Designing a nanobody against an L,D-transpeptidase family protein from Alphaproteobacteria

Target: MPTPLRLASKLARLAPLPRAGGAGGGLLAVLSAAALASCAPTSPPQEIAQPQVDFLRVDKSDRTLVLYDHGRAVRRYTGLQFGDAPLGHKHFEGDERTPEGRYTIDARNPQSAYHLSLRVSYPNEADRAYAAARGRNPGGDIYLHGQPNALPLGRMLGDWTDGCIALSNAEIEEVYALVPEGTPIEIVP

Starting nanobody, numbered sequentially along the chain: QVQLQESGGGTVQPGGSLKLSCSAAPEFFSRLILVGWFRQAPGQEREFVAGIVWKSGITYYADSVKGRFTISRDNAMNAVYLQMNSVKAEDTAVYYCAAPARRPGRSPENRKIYWGQGTQVTVSS

Folding the sequences together gives this model.
Amino acid sequence: MPTPLRLASKLARLAPLPRAGGAGGGLLAVLSAAALASCAPTSPPQEIAQPQVDFLRVDKSDRTLVLYDHGRAVRRYTGLQFGDAPLGHKHFEGDERTPEGRYTIDARNPQSAYHLSLRVSYPNEADRAYAAARGRNPGGDIYLHGQPNALPLGRMLGDWTDGCIALSNAEIEEVYALVPEGTPIEIVP
Amino acid sequence: QVQLQESGGGTVQPGGSLKLSCSAAPEFFSRLILVGWFRQAPGQEREFVAGIVWKSGITYYADSVKGRFTISRDNAMNAVYLQMNSVKAEDTAVYYCAAPARRPGRSPENRKIYWGQGTQVTVSS
């Protein structure tokens, strides 16, 4: 089994995307790890603090995911991929819609057939009541995930997920590392 | 339960052609997003060869096989094919049909790619 340490090292190696969101505020002085590369430093390199992600927002029309740390956007991903019916809230199993509303990340799967995945807590109580009133199954198993392992390079074209939310493999690696189970997620039209 | 079945492997001369098939039960195929072919030569890591999106028919190829191999599907026969033309010695490998689970999930059947048993292709004079 690949260990979480391999995923963490991959995320560190994939951090060539630190231009996420043109953050102009340099912690360059705080990131003086480069300055600590001067000859014969006596103090250990200063660790760079990772964001404490506590909220996710998916905007379906913009196809964006934003990670927040106490109200501050710290990561932004574009080009999200959905199912065949990207408009509208998911109501029933098989409708290929992506849920809209407030949920939580309630499971993590490091051995996903789609690289890595984080489960969204659809259906909630309202979703179950809506479907039950109509004698239907609300569905479930809605994830943020990567690309199919059968296509290890590149990215699927267009929408393909049956209602889940797909990122690139590099993107889901970073999200997976930063987002703990229990994190709230809001999905808007 | 793994229900992908490969066939069509064998020995072929350089420059020749061979057609591999991958089949499964109809209900298994209706749940697929992507079906692909991988290959593994002795002492090498398994590598992607070709893939096809079941619903749309969009195809993907490794650079090493573009122009020589063609992946296709037959909805009526619930089958995926790999037509191998102009084969080279480096195409010698065990070829695997593969499909990801329809959705990522917590159960073992939902977390992994489903693999066939493999079929040997040997390119030799």

All structures and binding effects described here were predicted by computation, and none was measured.

The first mutant put serine in place of the nanobody's Tyr60, in CDR2, and histidine in place of Arg111, in CDR3. It underperformed the baseline, the starting design, in silico. Tyr60 had rested against the target's Leu151 and Met156 and hydrogen-bonded to the Leu157 backbone, while Arg111 had met target Gln111. The mutant could not be placed reliably, but serine was probably too short to replace the ring.

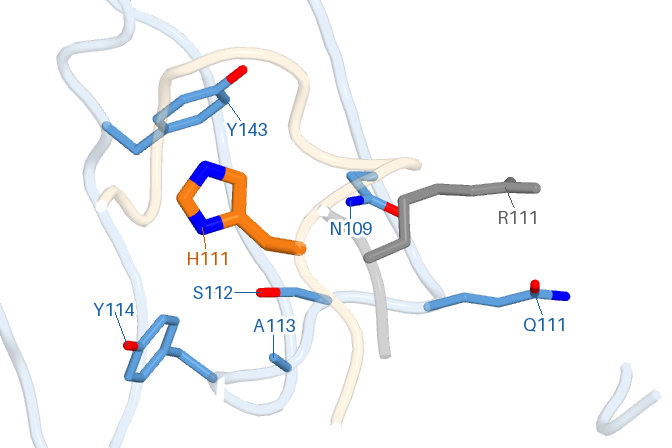
Histidine in place of Arg111, overlaid on the baseline pose near target Gln111 and Ser112, with the old side chain gray, the new one orange and target residues blue. Only one of the repeated predictions is pictured each time, with dashes for its possible hydrogen bonds; the text follows the consensus of the predictions, so the two can differ.

Asparagine in place of Leu34, in CDR1, with serine in place of Arg111, was predicted to be deleterious. Leu34 had sat against the target's Pro148, Ala150 and Leu151, a nonpolar patch likely to suit an amide poorly. With no dependable model of the complex, neither substitution could be singled out.

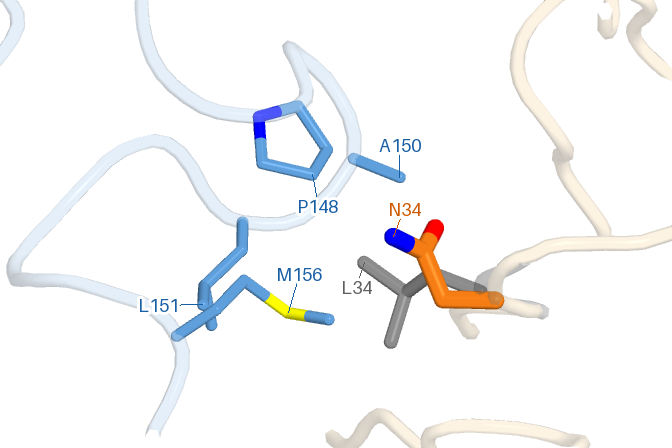
Asparagine in place of Leu34, overlaid on the baseline pose beside target Pro148, Ala150 and Leu151.

In CDR3, glutamate in place of Arg102 and serine in place of Gly105 were together expected to reduce affinity. Arg102 had formed a salt bridge with target Asp162, and the Gly105 backbone had hydrogen-bonded to target Asn109. The new binding mode was uncertain, though the reversed charge may have repelled the aspartate.

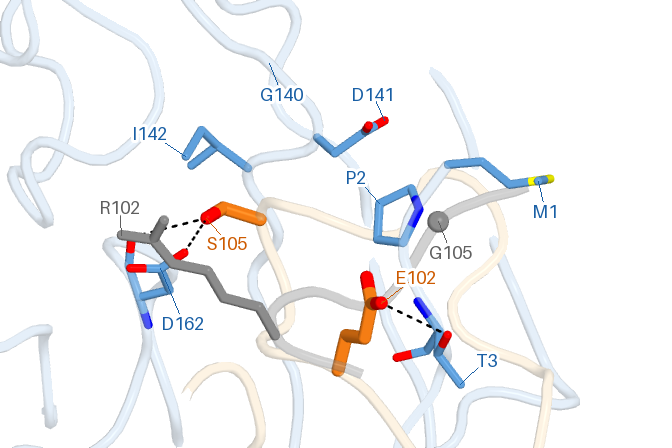
Glutamate in place of Arg102 and serine in place of Gly105, with target Gly140, Asp141 and Asp162.

A mutant with alanine in place of both Pro100 and Pro104 was expected to be a weaker binder. Both CDR3 prolines had touched target Tyr114, and Pro104 had also reached the target's Ser117, Tyr143 and His145. No trustworthy arrangement emerged, perhaps because alanine offered less surface and left the loop more flexible.

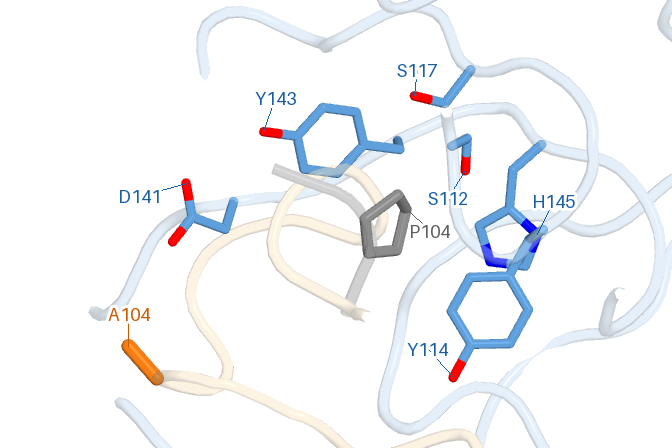
Alanine in place of Pro104, overlaid on the baseline pose among target Tyr114, Ser117, Tyr143 and His145.

Leucine in place of Ile58, in CDR2, and lysine in place of Arg106, in CDR3, underperformed in silico. Ile58 had leaned on target Leu157, while Arg106 had only grazed the target's Ala107, Tyr143 and Glu181. These contacts did not explain why such conservative substitutions left the placement in doubt.

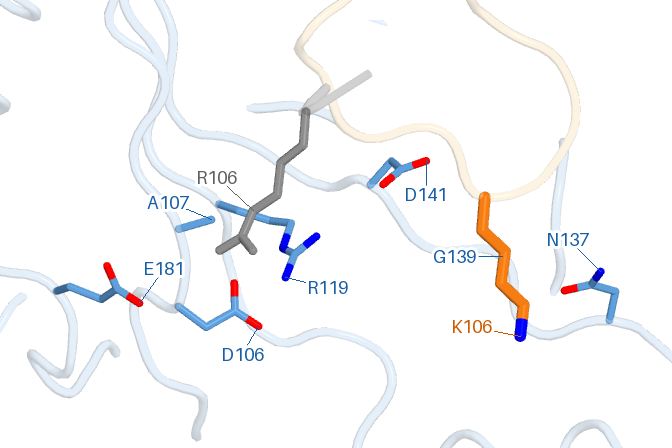
Lysine in place of Arg106, overlaid on the baseline pose near target Ala107 and Glu181.

Combining serine in place of Leu34 with histidine in place of Tyr60 was expected to hurt. Both original residues had covered target Leu151. The model was unreliable, but smaller, more polar side chains would plausibly shield that leucine less well.

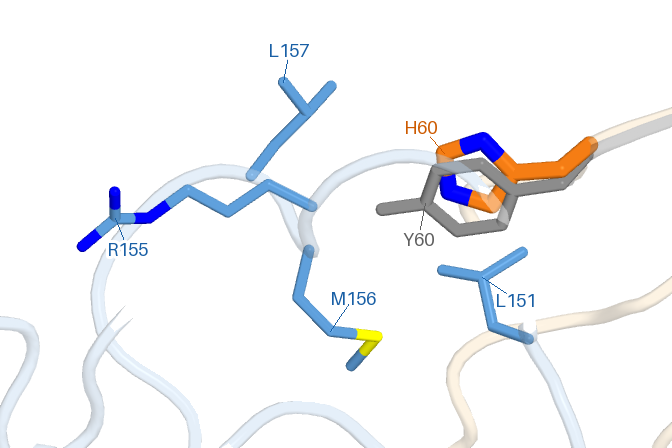
Histidine in place of Tyr60, overlaid on the baseline pose beside target Leu151, Met156 and Leu157.

Threonine in place of Lys55, in CDR2, with leucine in place of Gly105, was predicted to be deleterious. Lys55 had made salt bridges to the target's Asp84 and Glu96, which threonine cannot form, and leucine may have crowded the loop near target Asn109. The position of this mutant remained unresolved.

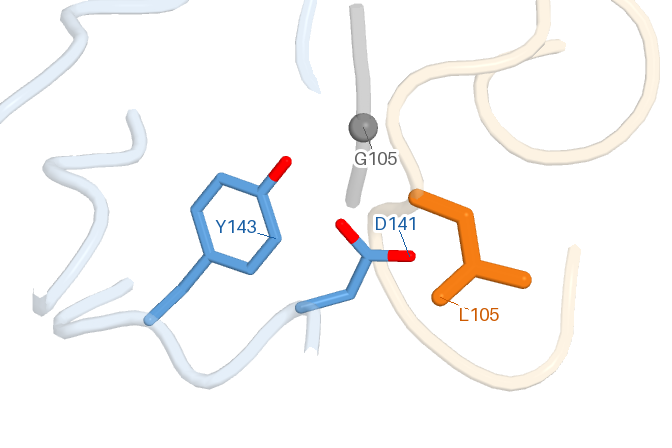
Leucine in place of Gly105, with target Asp141 and Tyr143.

With leucine in place of Pro100 and tyrosine in place of Arg111, the nanobody was expected to bind more weakly. The old residues had met the target's Tyr114 and Gln111, respectively. Lacking a credible complex, the prediction could not show which substitution mattered.

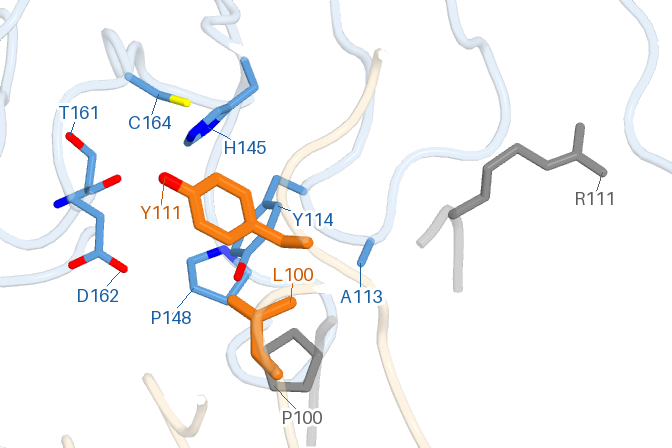
Tyrosine in place of Arg111 and leucine in place of Pro100, overlaid on the baseline pose near target Ala113, Tyr114 and Pro148.

Arginine in place of Tyr60 and leucine in place of Arg111 were jointly expected to reduce affinity. The placement was again doubtful. A flexible, charged chain may have been a poor substitute for a flat ring against the target's Leu151 and Met156.

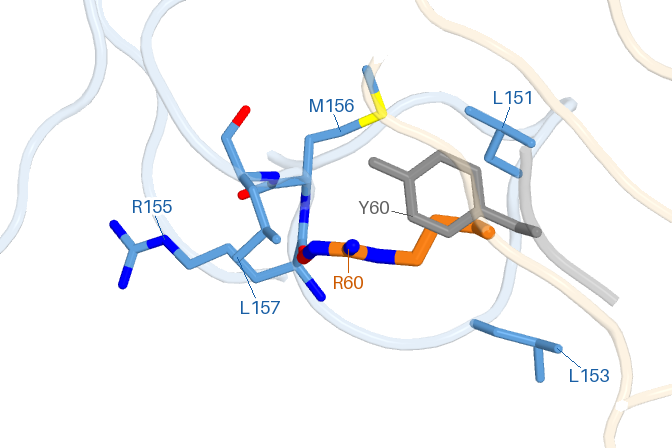
Arginine in place of Tyr60, with target Leu151, Arg155, Met156 and Leu157.

The mutant carrying tryptophan in place of Lys55 and tyrosine in place of Arg106 underperformed in silico. It had no well-defined binding mode. Two positive charges had been removed, including the partner of the target's Asp84 and Glu96, which may have lessened attraction to this acidic surface.

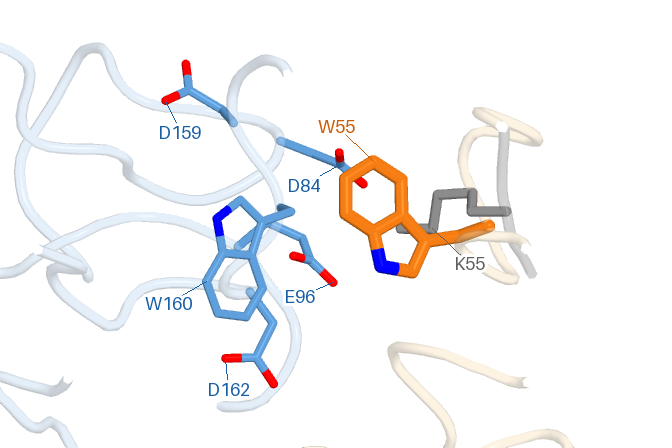
Tryptophan in place of Lys55, with target Asp84, Glu96 and Trp160.

Lysine in place of Tyr60, paired with leucine in place of Arg102, was expected to hurt. The pair gave up both the ring on target Leu151 and the charge facing target Asp162. Either loss could have mattered, and the model was too uncertain to distinguish them.

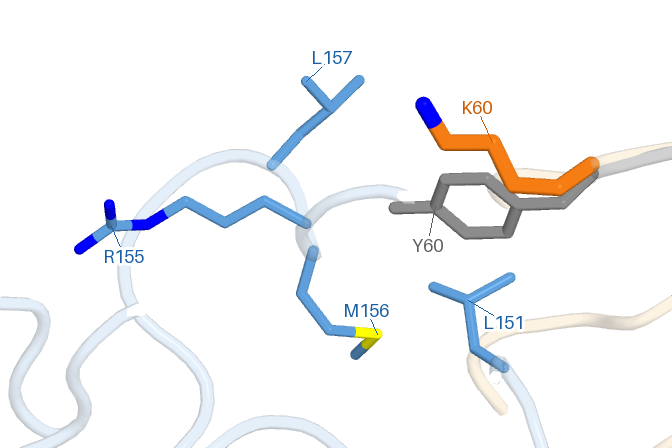
Lysine in place of Tyr60, overlaid on the baseline pose near target Leu151, Met156 and Leu157.

Lysine in place of Arg102, paired with aspartate in place of Arg111, was predicted to be beneficial. Lys102 kept the salt bridge to target Asp162 and the backbone hydrogen bond to target Tyr114. Asp111 traded the contact with target Gln111 for hydrogen bonds to the target's Asn109, Ser112 and Ala113 backbone. A short carboxylate probably suited these donors, although the substitutions were not tested separately. Both were carried into the new baseline.

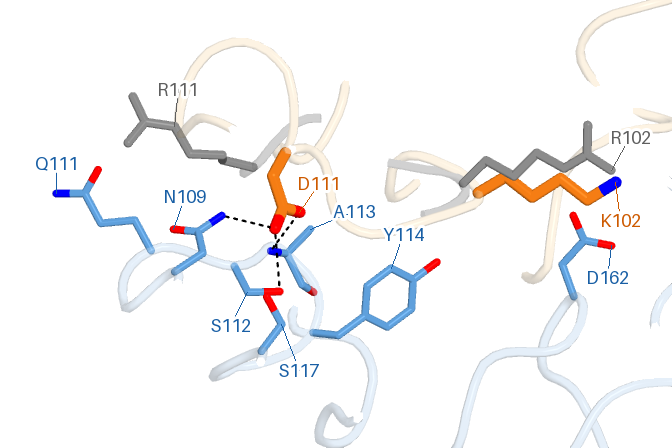
Aspartate in place of Arg111 and lysine in place of Arg102, with target Asn109, Ser112, Ala113, Tyr114 and Asp162.

Tryptophan in place of both Ile33, in CDR1, and Ala101, in CDR3, underperformed that baseline in silico. Trp33 added the target's Pro148 and Met156 to its existing partners, Tyr114 and Trp160, but Trp101 found no lasting contact. The nanobody shifted, losing the backbone hydrogen bonds from positions 101 and 102 to target Tyr114 and the salt bridge from Lys55 to target Asp84. The combined bulk may have displaced it.

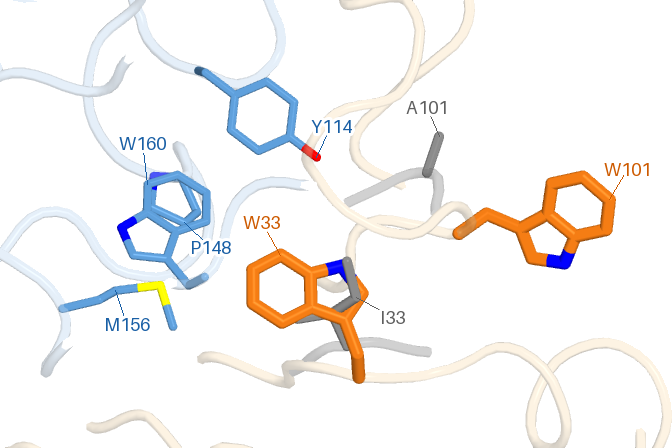
Tryptophan in place of Ile33 and Ala101, with the old nanobody overlaid on the new pose near target Tyr114, Pro148, Met156 and Trp160.

Glycine in place of Leu34, on its own, was expected to reduce affinity. Where leucine had covered the target's Pro148, Ala150 and Leu151, glycine merely brushed Leu151, and the nanobody's Tyr60 moved from that residue to target Leu153. This single substitution suggested that leucine's nonpolar bulk supported the interface.

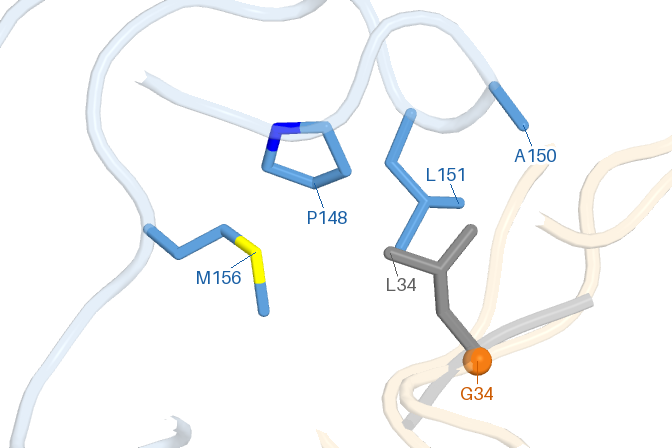
Glycine in place of Leu34, with target Pro148, Ala150, Leu151 and Met156.

Aspartate in place of Ile113, in CDR3, was expected to enhance affinity. Isoleucine had lain against target Asn149, whereas aspartate made only light contact with the target's Ala113, Asn149 and Ala150. Elsewhere, Arg106 gained a backbone hydrogen bond to target Tyr143, and Pro108 met target Asn109. The predicted benefit may therefore have come indirectly, through a resettled loop. This mutant became the baseline.

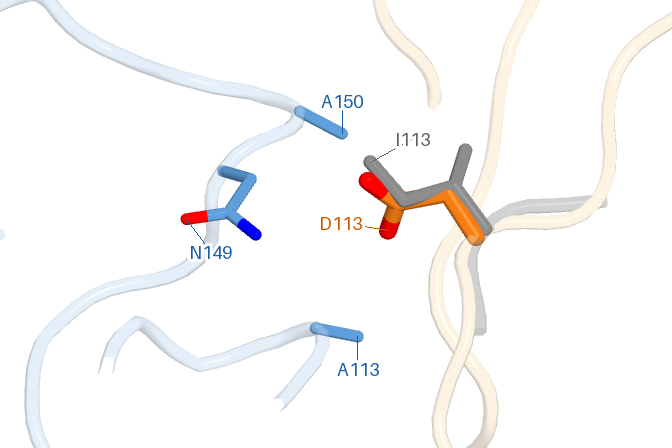
Aspartate in place of Ile113, with target Ala113, Asn149 and Ala150.

Leucine in place of Pro100, this time alone, was predicted to be deleterious. It kept target Tyr114 and reached target Pro148, but the nanobody moved. Despite some new CDR3 contacts, Ile33 left target Trp160, Leu34 left target Met156, and Ala101 lost its backbone hydrogen bond to target Tyr114. Proline's rigidity had probably helped position the loop.

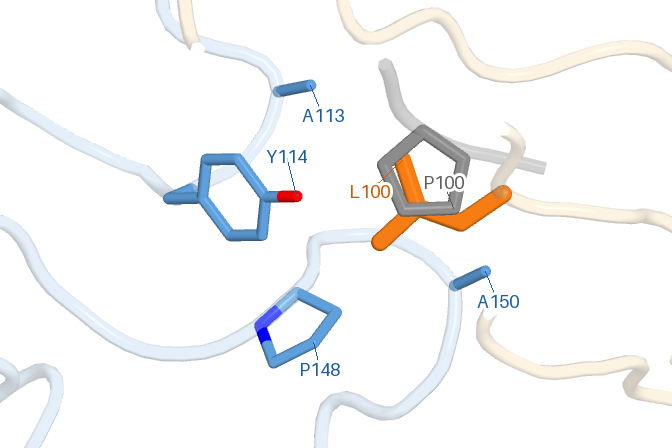
Leucine in place of Pro100, with target Tyr114, Pro148 and Ala150.

Phenylalanine in place of Ile33, with alanine in place of Pro108 in CDR3, outperformed the baseline in silico. Phe33 retained the contact with target Trp160, a plausible partner for an aromatic ring. Position 108 exchanged its contact with target Asn109 for a backbone hydrogen bond to target Asp141, perhaps because alanine has the amide hydrogen that proline lacks. Arg103 gained salt bridges to the target's Asp84 and Glu96, while Ala101 lost its bond to target Tyr114 and Lys102 drew away from target Asp162. Neither substitution could be credited alone, and both joined the baseline.

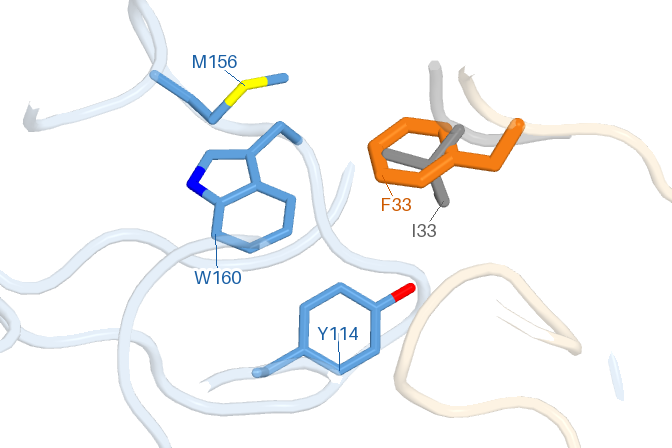
Phenylalanine in place of Ile33, with target Tyr114, Met156 and Trp160.

Phenylalanine in place of Leu34, with leucine in place of Arg106, was expected to give a much weaker binder. Arg106 had by then formed a salt bridge with target Asp162, which leucine could not keep, and phenylalanine may have fitted poorly against the target's Pro148, Ala150 and Leu151. No reliable complex was obtained to settle the cause.

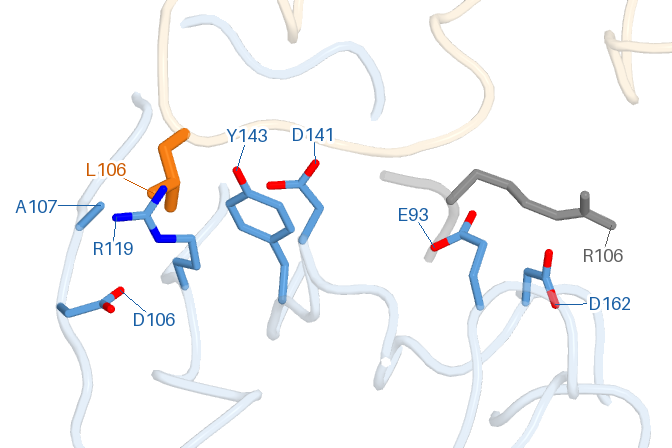
Leucine in place of Arg106, overlaid on the baseline pose near target Glu93, Asp141 and Asp162.

The best design overall thus carried Phe33, Lys102, Ala108, Asp111 and Asp113. Its interface was modelled with confidence, and it was predicted to be a far stronger binder than the starting nanobody.

Final sequence: QVQLQESGGGTVQPGGSLKLSCSAAPEFFSRLFLVGWFRQAPGQEREFVAGIVWKSGITYYADSVKGRFTISRDNAMNAVYLQMNSVKAEDTAVYYCAAPAKRPGRSAENDKDYWGQGTQVTVSS

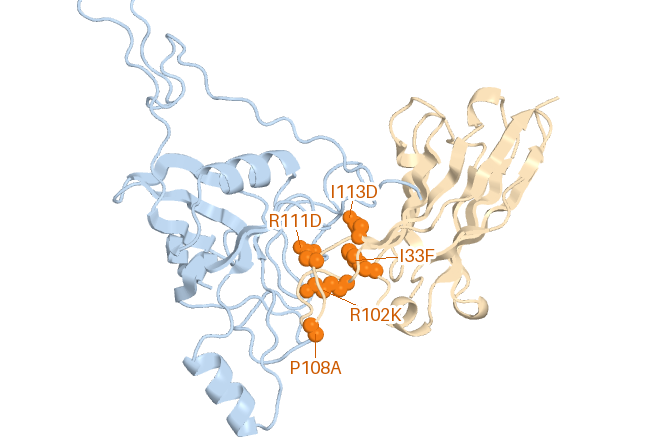
The whole final complex, with the target pale blue, the nanobody pale orange and side chains that differ from the start as orange spheres.

The predictions favored nonpolar cover for the target's stretch from Pro148 to Trp160, supplied by the nanobody's Phe33, Leu34, Val53 and Tyr60 and by framework Phe38 and Phe48. In CDR3 they favored prolines at 100 and 104 against target Tyr114, and positive residues facing the acidic groups: Arg103 toward target Asp84 and Glu96, and Arg106 toward target Asp162. Small or polar residues completed the modelled interface, with hydrogen bonds from Ser107 to target Glu93, the Ala108 backbone to target Asp141, Asp111 to target Ser112 and Ala113, and Asp113 to target Asn149.

The predictions argued most directly against stripping away the side chain of the nanobody's Leu34 or putting leucine at 100. More tentatively, since these substitutions came only in pairs, they disfavored replacing Tyr60, Pro104 or Gly105, removing positive charge at 55, 102 or 106, and introducing tryptophans at both 33 and 101.